# Tuning a nanobody against a secreted Xanthomonas protein

The target was a secreted protein from Xanthomonas, or possibly one domain of it: MKLAVSLATLLLSSGASAFGSVVPTQFVGHWAGSPDACDSDADDLVLRVGASHISYWQSEGPIRAVVSRGQNEFALIAELTGEGETWLATARFTLSADGQRLVDSTSVPGQETVRYRCPVAGDTRPN

The starting nanobody, numbered sequentially rather than by an antibody scheme: DVQLQASGGGSVQAGGSLRLSCVASQNIFRYFTVGWYRQVPGSQRERVALIRGSRPEYAGSVEGRFTISRDNAKNSIYLQMNNLKPEDSAVYYCRAIRNTVYWGQGTQVTVSS

Predicted starting complex, target first:
């Protein structure tokens, strides 16, 4: 690939690489504002993280850049569309050691949002 | 970075009224879902009211007594609380969400019987 393909090659790294657009698999999933909210239509903290796409309650769009640190931190830039507007958004997340909680640390310290991993469809395991 | 400042809390006897205000540091409320939450010590923060799009929604325990409103020109949302009951005593927080969640500092509401 010409110069653009060379830049895309840098984007495939999941470690401390400069720029990627693919989210490491441990962050991919359906995340809810509480464990009980996974099946709720009223969960305004719902977050669906795909490999190259992110969807919030009232906005969604392609992920344009990903930077990760180790196995439990990542930041992204996404081009979100919602409510008739499109904007570039940044977000920073930290994954808990058990992979079950995703902490949104984008805002000021002490105001982090905790989200909980929802079970895969058809999973009926109790906690 | 968005900052929210809640105010208007205080002490009131049962049956009384209070009006809470929340002001944002930026012109954000047009594009956000906005609302009020409350928390008593030892409990999880619970939704009281929100505005999704242009439609207000209320918890059943406050419907008919509380009114949420939004003034986009003033970057403010309000909670008019009427016919207050002792069980409405809590710290009240405003919240705005688009992709990131922003919380205001709490404002204490105390309703004595």
């Amino acid at each position: 690939m010409k110069l653009a393909v060379s830049l895309a090659t840098l984007l495939l790294s999941s470690g401390a690489s400069a720029f990627g657009s693919v989210v490491p698999t441990q962050f991919v999933g359906h995340w809810a504002g509480s464990p009980d909210a996974c099946d709720s239509d009223a969960d305004d903290l719902v977050l669906r993280v795909g490999a190259s796409h992110i969807s919030y309650w009232q906005s969604e769009g392609p992920i344009r850049a990903v930077v990760s640190r180790g196995q439990n931190e990542f930041a992204l830039i996404a081009e979100l569309t919602g409510e008739g507007e499109t904007w570039l958004a940044t977000a920073r997340f930290t994954l808990s050691a058990d992979g079950q909680r995703l902490v949104d640390s984008t805002s000021v310290p002490g105001q982090e949002t905790v989200r909980y991993r929802c079970p895969v469809a058809g999973d009926t395991r109790p906690n | 970075d968005v900052q929210l400042q809640a105010s208007g809390g205080g002490s009131v006897q049962a049956g009384g009224s209070l009006r809470l205000s929340c002001v944002a540091s930026q012109n954000i409320f047009r594009y956000f879902t906005v609302g009020w939450y409350r928390q008593v010590p030892g409990s999880q923060r619970e939704r009281v009211a929100l505005i999704r799009g242009s439609r207000p929604e209320y918890a059943g325990s406050v419907e008919g007594r509380f009114t949420i409103s939004r003034d986009n020109a003033k970057n403010s949302i309000y909670l008019q609380m009427n016919n207050l009951k002792p069980e409405d005593s809590a710290v009240y927080y405003c919240r705005a969400i688009r992709n990131t969640v922003y919380w205001g500092q709490g404002t204490q509401v105390t309703v004595s019987s």

All structures and binding changes here were computed, not measured, and reflect how a structure prediction model rated each variant's interface.

## CDR3 and the neighbouring loops

The first variant was Arg30→His + Asn99→Thr. The binder's Arg30, in CDR1, had no consistent partner, while Asn99, in CDR3, rested against the target's Tyr56 and Leu80. Predicted binding was weaker. Thr99 reached only Tyr56, and the binder's Arg47 lost its salt bridge to target Asp44. Either loss may have contributed.

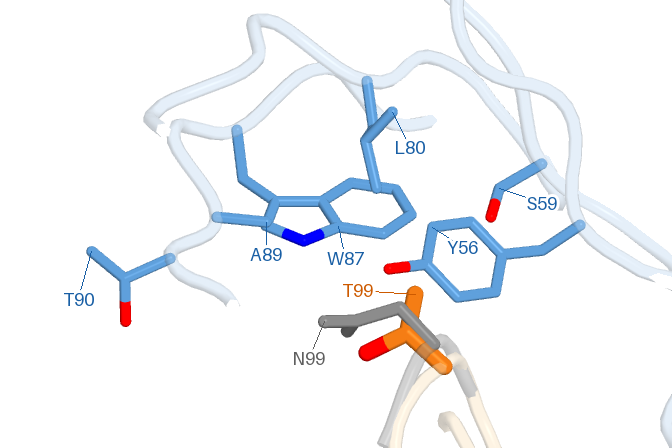
Asn99→Thr near target Tyr56 and Leu80, with the old side chain gray, the new one orange and target residues blue. Dashes in these pictures mark polar contacts in a single prediction; the text follows the consensus of the predictions, so the two can differ.

Val101→Tyr + Tyr102→Ser changed two lightly engaged CDR3 residues. Val101 grazed the target's Leu45, Ser107, Gln111 and Thr113, and Tyr102 brushed Gln111. The predicted effect was strongly negative, and the model could not place the binder reliably. A ring at 101 may have been too bulky.

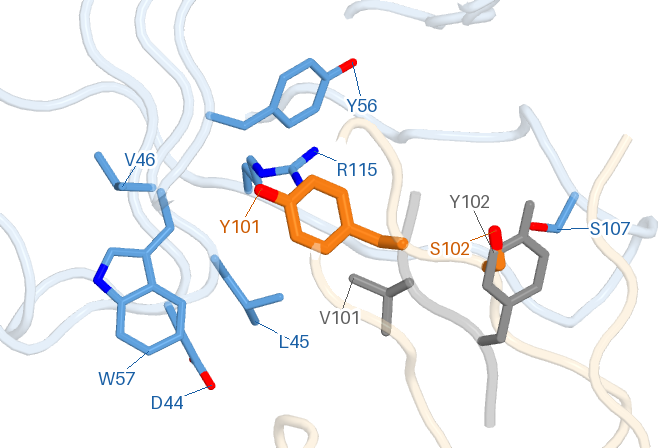
Val101→Tyr + Tyr102→Ser near target Leu45, Trp57 and Ser107.

Arg98→Leu + Val101→Trp altered the same valine and the CDR3 arginine that lay against target Trp87. Predicted binding was much weaker, with no dependable pose. Crowding at 101 was again plausible, as was the loss of arginine's favorable stacking on an aromatic ring.

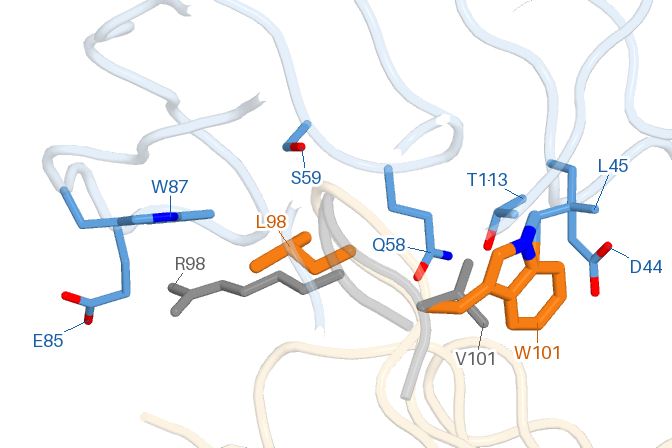
Arg98→Leu + Val101→Trp near target Leu45, Glu85 and Trp87.

Next came Asn99→Gly + Thr100→Asp, replacing the residue on target Tyr56 and Leu80 and its neighbour on target Ser107. The predicted effect was sharply negative, and the binder's position became uncertain. Glycine may have loosened the loop, and aspartate brought negative charge to an already acidic surface.

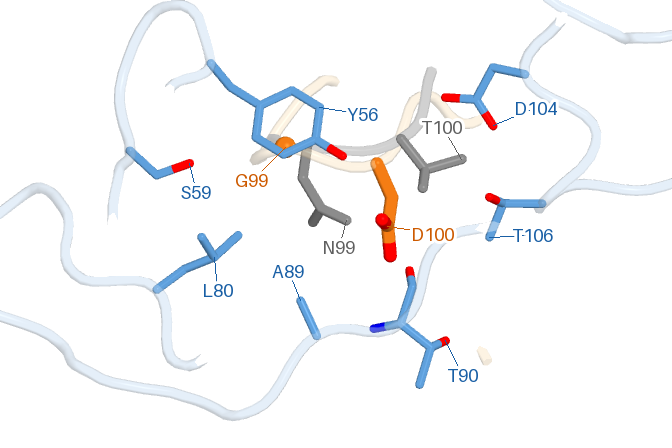
Asn99→Gly + Thr100→Asp near target Tyr56, Leu80 and Asp104.

Arg95→Ala + Arg98→Leu + Asn99→Gln involved three CDR3 contacts: Arg95's salt bridge to target Asp44, Arg98's packing on Trp87, and Asn99's on Tyr56 and Leu80. Predicted binding weakened and the pose shifted. Gln99 kept both partners and added a backbone hydrogen bond with target Arg115, but Ala95 and Leu98 held nothing steadily. The binder's Thr33, Arg52 and Ile97 engaged target Asp44, apparently too little to offset the missing arginines and lost hydrogen bonds to target Gln58 and Gln111.

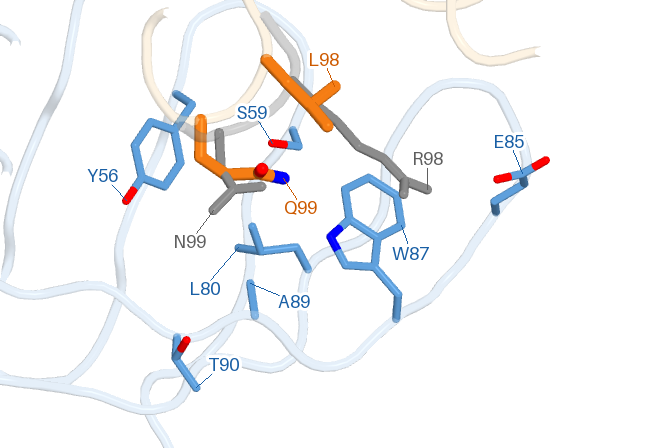
Arg98→Leu and Asn99→Gln near target Tyr56, Leu80 and Trp87.

Thr33→Glu + Gly53→Leu + Arg98→Ile spanned all three CDRs. Thr33 hydrogen-bonded to target Gln58, Gly53 had no regular contact, and Arg98 leaned on target Trp87. The result was far weaker predicted binding and no trustworthy pose. Glu33 might have been repelled by target Asp44, though losing Arg98 was an equally reasonable explanation.

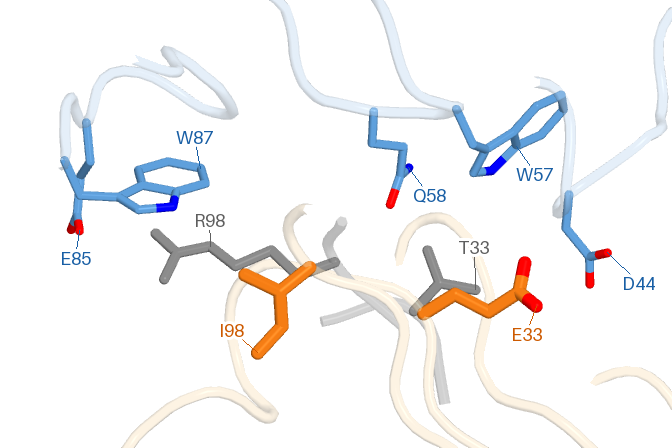
Thr33→Glu and Arg98→Ile near target Asp44, Gln58 and Trp87.

## CDR1 and the target's Asp44 loop

In Phe32→Pro + Thr33→Ala + Ile97→Gly, the outgoing Phe32 had no steady partner, Thr33 bonded to target Gln58, and Ile97 skimmed target Asp44 and Leu45. Predicted binding was much stronger, and this became the working design.

Pro32 settled against target Gln58 and Glu83, Ala33 only grazed Asp44 and Trp57, and Gly97 made no lasting contact. The binder's Tyr37 now hydrogen-bonded to target Asp44 and packed against Leu45, and its Leu50 also met Asp44, although Trp103 lost its backbone bond with target Gln111. Smaller side chains may have let this target loop sit closer to the nanobody's body, but no substitution could be credited individually.

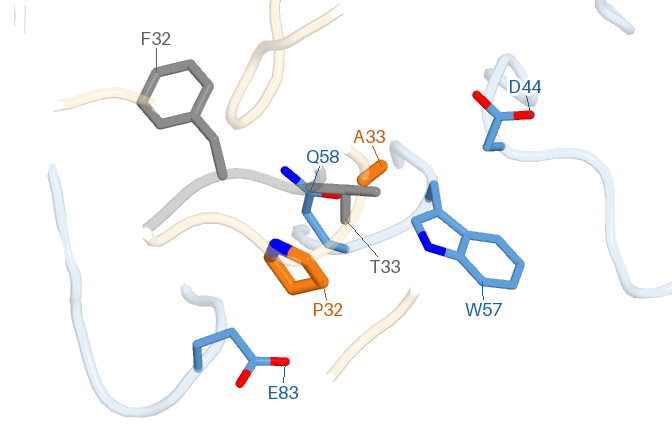
Phe32→Pro and Thr33→Ala near target Asp44, Trp57, Gln58 and Glu83.

Ala33→Leu + Gly97→Asn enlarged the alanine that brushed target Asp44 and Trp57, along with the contact-free glycine. The predicted effect was negative. Leu33 packed against both target residues, Asn97 hydrogen-bonded to Asp44's side chain and backbone, and Arg98 gained a backbone bond with target Ser59. However, the binder's Tyr37 lost Asp44 and Leu45, and Pro32 lost Gln58. The added bulk seemed to displace more valuable contacts than it made.

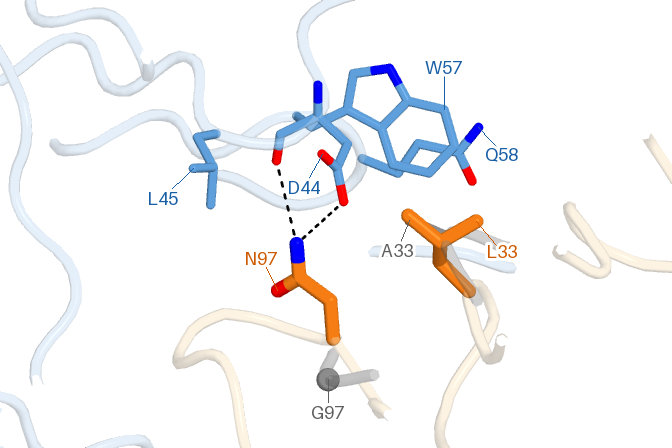
Ala33→Leu + Gly97→Asn near target Asp44, Leu45 and Trp57.

## Around the target's Trp87

Pro32→Asp + Asn99→Gly removed the proline on target Gln58 and Glu83, and the asparagine that now hydrogen-bonded to target Trp87 while packing on Tyr56 and Leu80. Predicted binding fell steeply. Both replacements only skimmed their surroundings, though the binder's Tyr31 picked up target Glu85. Glycine probably left a gap, and aspartate may have clashed in charge with target Glu83.

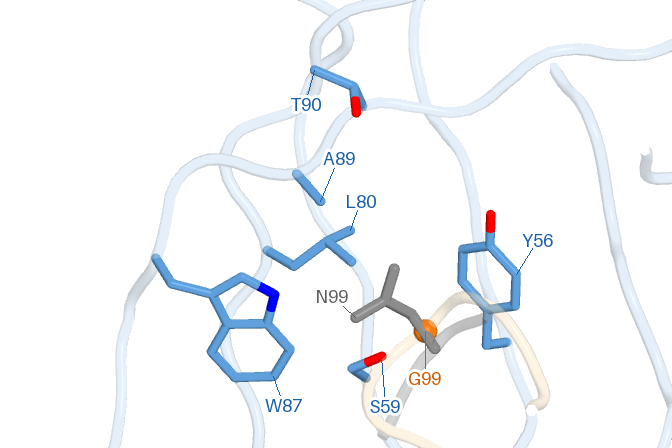
Asn99→Gly near target Tyr56, Leu80 and Trp87.

Arg30→His + Arg98→Leu + Asn99→Ile followed. In the working design, both arginines formed salt bridges with target Glu85, and Arg98 and Asn99 both engaged target Trp87. The predicted effect was heavily negative, leaving no reliable pose. The replacements were poorly equipped to recreate those salt bridges or Asn99's hydrogen bond, which likely mattered.

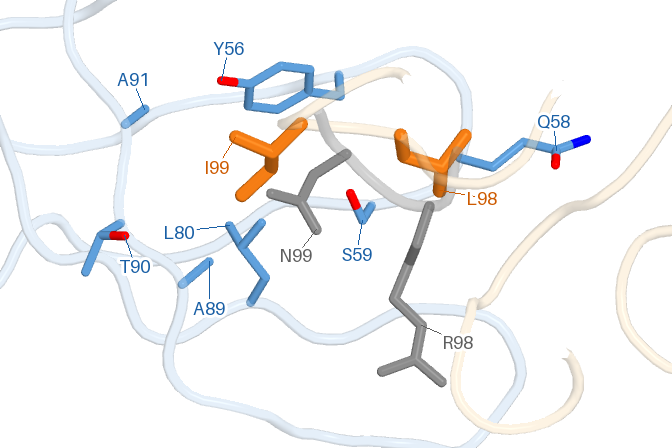
Arg98→Leu and Asn99→Ile near target Tyr56, Gln58 and Leu80.

Leu50→Asn + Asn99→Phe changed the CDR2 leucine against target Asp44 and the asparagine among target Tyr56, Leu80 and Trp87. Predicted binding came out much weaker. Asn50 still touched Asp44, and Phe99 packed against all three old partners plus Ala89, but without the hydrogen bond. The binder's Arg52 and Arg95 gained contacts with the target's Asp41 backbone and Asp44, respectively, while Arg47 lost its Asp44 salt bridge. Extra packing apparently did not compensate for the lost polar interactions.

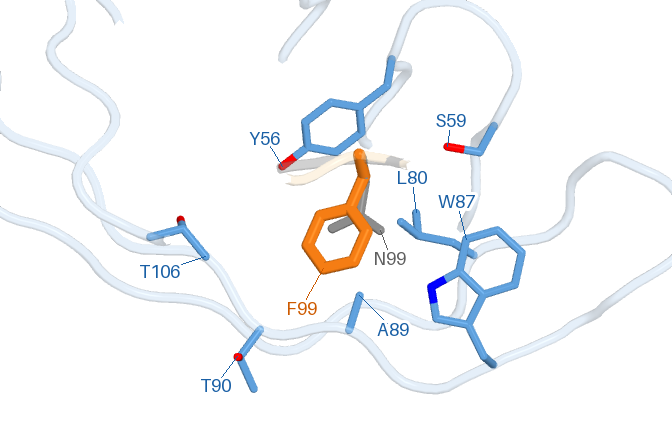
Asn99→Phe near target Tyr56, Leu80, Trp87 and Ala89.

## The target's Leu45 and the surrounding rim

Val34→Leu + Val101→Ile lengthened a CDR1 valine with no steady target contact and the CDR3 valine now resting on target Leu45. The predicted effect was positive, and both substitutions were carried forward. Ile101 stayed on Leu45, and Leu34 remained out of contact. The binder's framework Gln44 gained packing against target Pro35 and Tyr116, while Pro32 let go of target Glu83. Isoleucine may have filled its space better without an aromatic ring's bulk, or Leu34 may have helped indirectly.

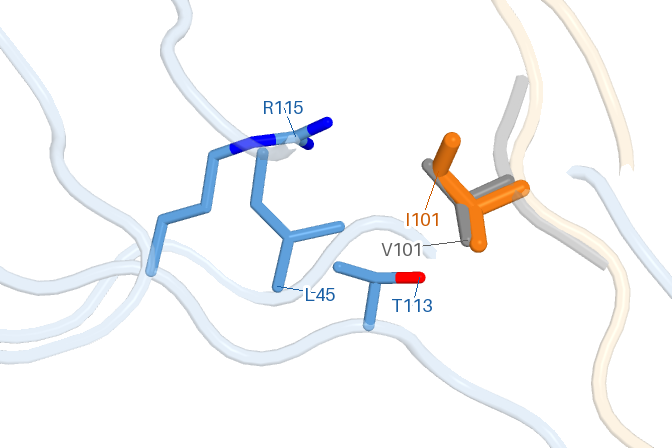
Val101→Ile near target Leu45, Thr113 and Arg115.

With Tyr31→Phe + Arg52→Thr, the binder exchanged a CDR1 tyrosine that had no regular partner and a CDR2 arginine lying on target Trp57. Predicted binding was stronger, making this the working design. Neither new residue touched the target consistently, so the contacts did not explain the gain.

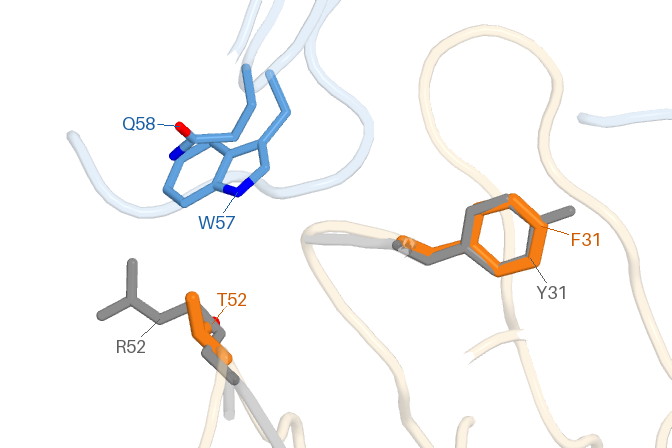
Tyr31→Phe + Arg52→Thr near target Trp57 and Gln58.

Arg95→Lys + Arg98→Met + Tyr102→Gly returned to CDR3. Arg95 held target Asp44 through a salt bridge, packing and a hydrogen bond to its backbone. Arg98 engaged target Glu85 and Trp87, and Tyr102 lay against target Ser107. Predicted binding dropped sharply, with no convincing pose. Lysine kept the charge but perhaps not arginine's hydrogen-bonding geometry, while the other substitutions removed a charge and a ring.

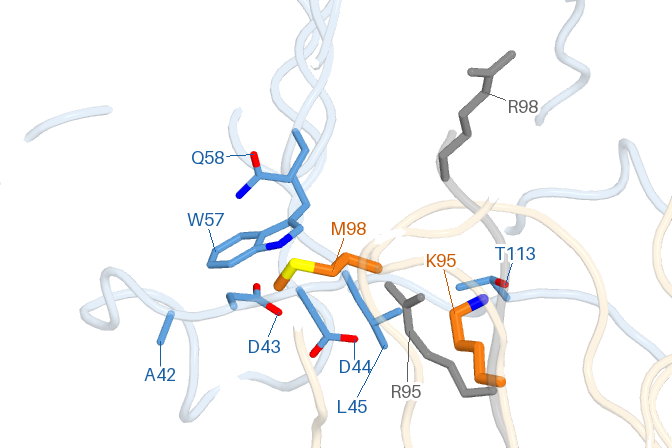
Arg95→Lys and Arg98→Met, overlaid on the working design's pose, near target Asp44, Trp57 and Gln58.

Gly53→Asp + Tyr102→Phe altered a CDR2 glycine without a target partner and the tyrosine on target Ser107. The predicted effect was neutral, so the working design stayed. Asp53 found no partner and Phe102 kept the packing, suggesting that the hydroxyl was dispensable.

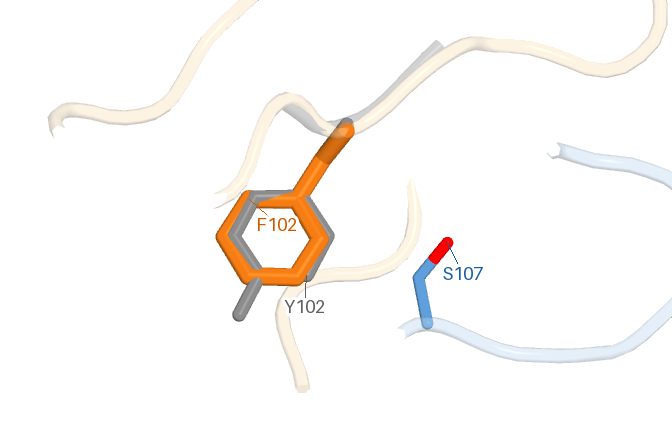
Gly53→Asp + Tyr102→Phe, showing position 102 beside target Ser107.

Phe29→Ser + Arg55→Lys replaced residues in CDR1 and CDR2 that made no steady contact with the target. Predicted binding was essentially unchanged, and neither was adopted. The new side chains also stayed clear of the interface, which probably explained the tolerance.

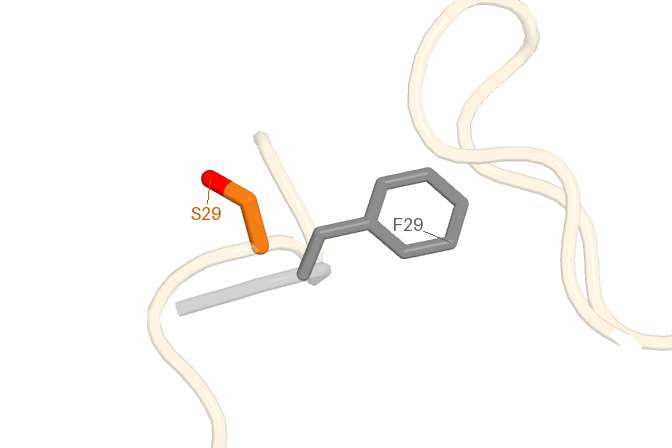
Phe29→Ser, with no target residue close enough to draw.

## The interface as a whole

The best design carried Tyr31→Phe + Phe32→Pro + Thr33→Ala + Val34→Leu + Arg52→Thr + Ile97→Gly + Val101→Ile. Its interface was modelled with confidence, and its predicted binding was far stronger than the starting nanobody's.

Its sequence was: DVQLQASGGGSVQAGGSLRLSCVASQNIFRFPALGWYRQVPGSQRERVALITGSRPEYAGSVEGRFTISRDNAKNSIYLQMNNLKPEDSAVYYCRAGRNTIYWGQGTQVTVSS

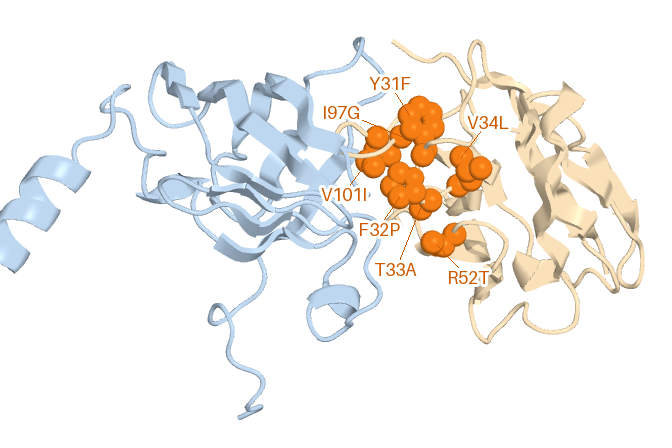
The final complex, with the target pale blue, the binder pale orange and side chains that differ from the start as orange spheres.

The predictions favored a binder that surrounded target Asp44, using Arg47 and Arg95 for salt bridges, Tyr37 for a hydrogen bond and Leu50 for packing. Small residues at binder positions 33 and 97 appeared to leave room for this, with Pro32 resting on target Gln58. Target Leu45 suited the nonpolar surfaces of Tyr37, Ile101 and Trp103. At the rim, the binder's Gln44 met target Pro35 and Tyr116, and either tyrosine or phenylalanine at 102 covered target Ser107.

The other main patch favored Arg98 against target Glu85 and Trp87, and Asn99 for its combination of packing on Tyr56 and Leu80 with a hydrogen bond to Trp87.

The predictions argued against replacing the binder's Arg95, Arg98 or Asn99, enlarging 33 and 97, putting an aromatic ring at 101, or adding acidic side chains at 32, 33 or 100. Each of these changes was tried only alongside others, so the warnings rest on patterns across variants rather than isolated effects.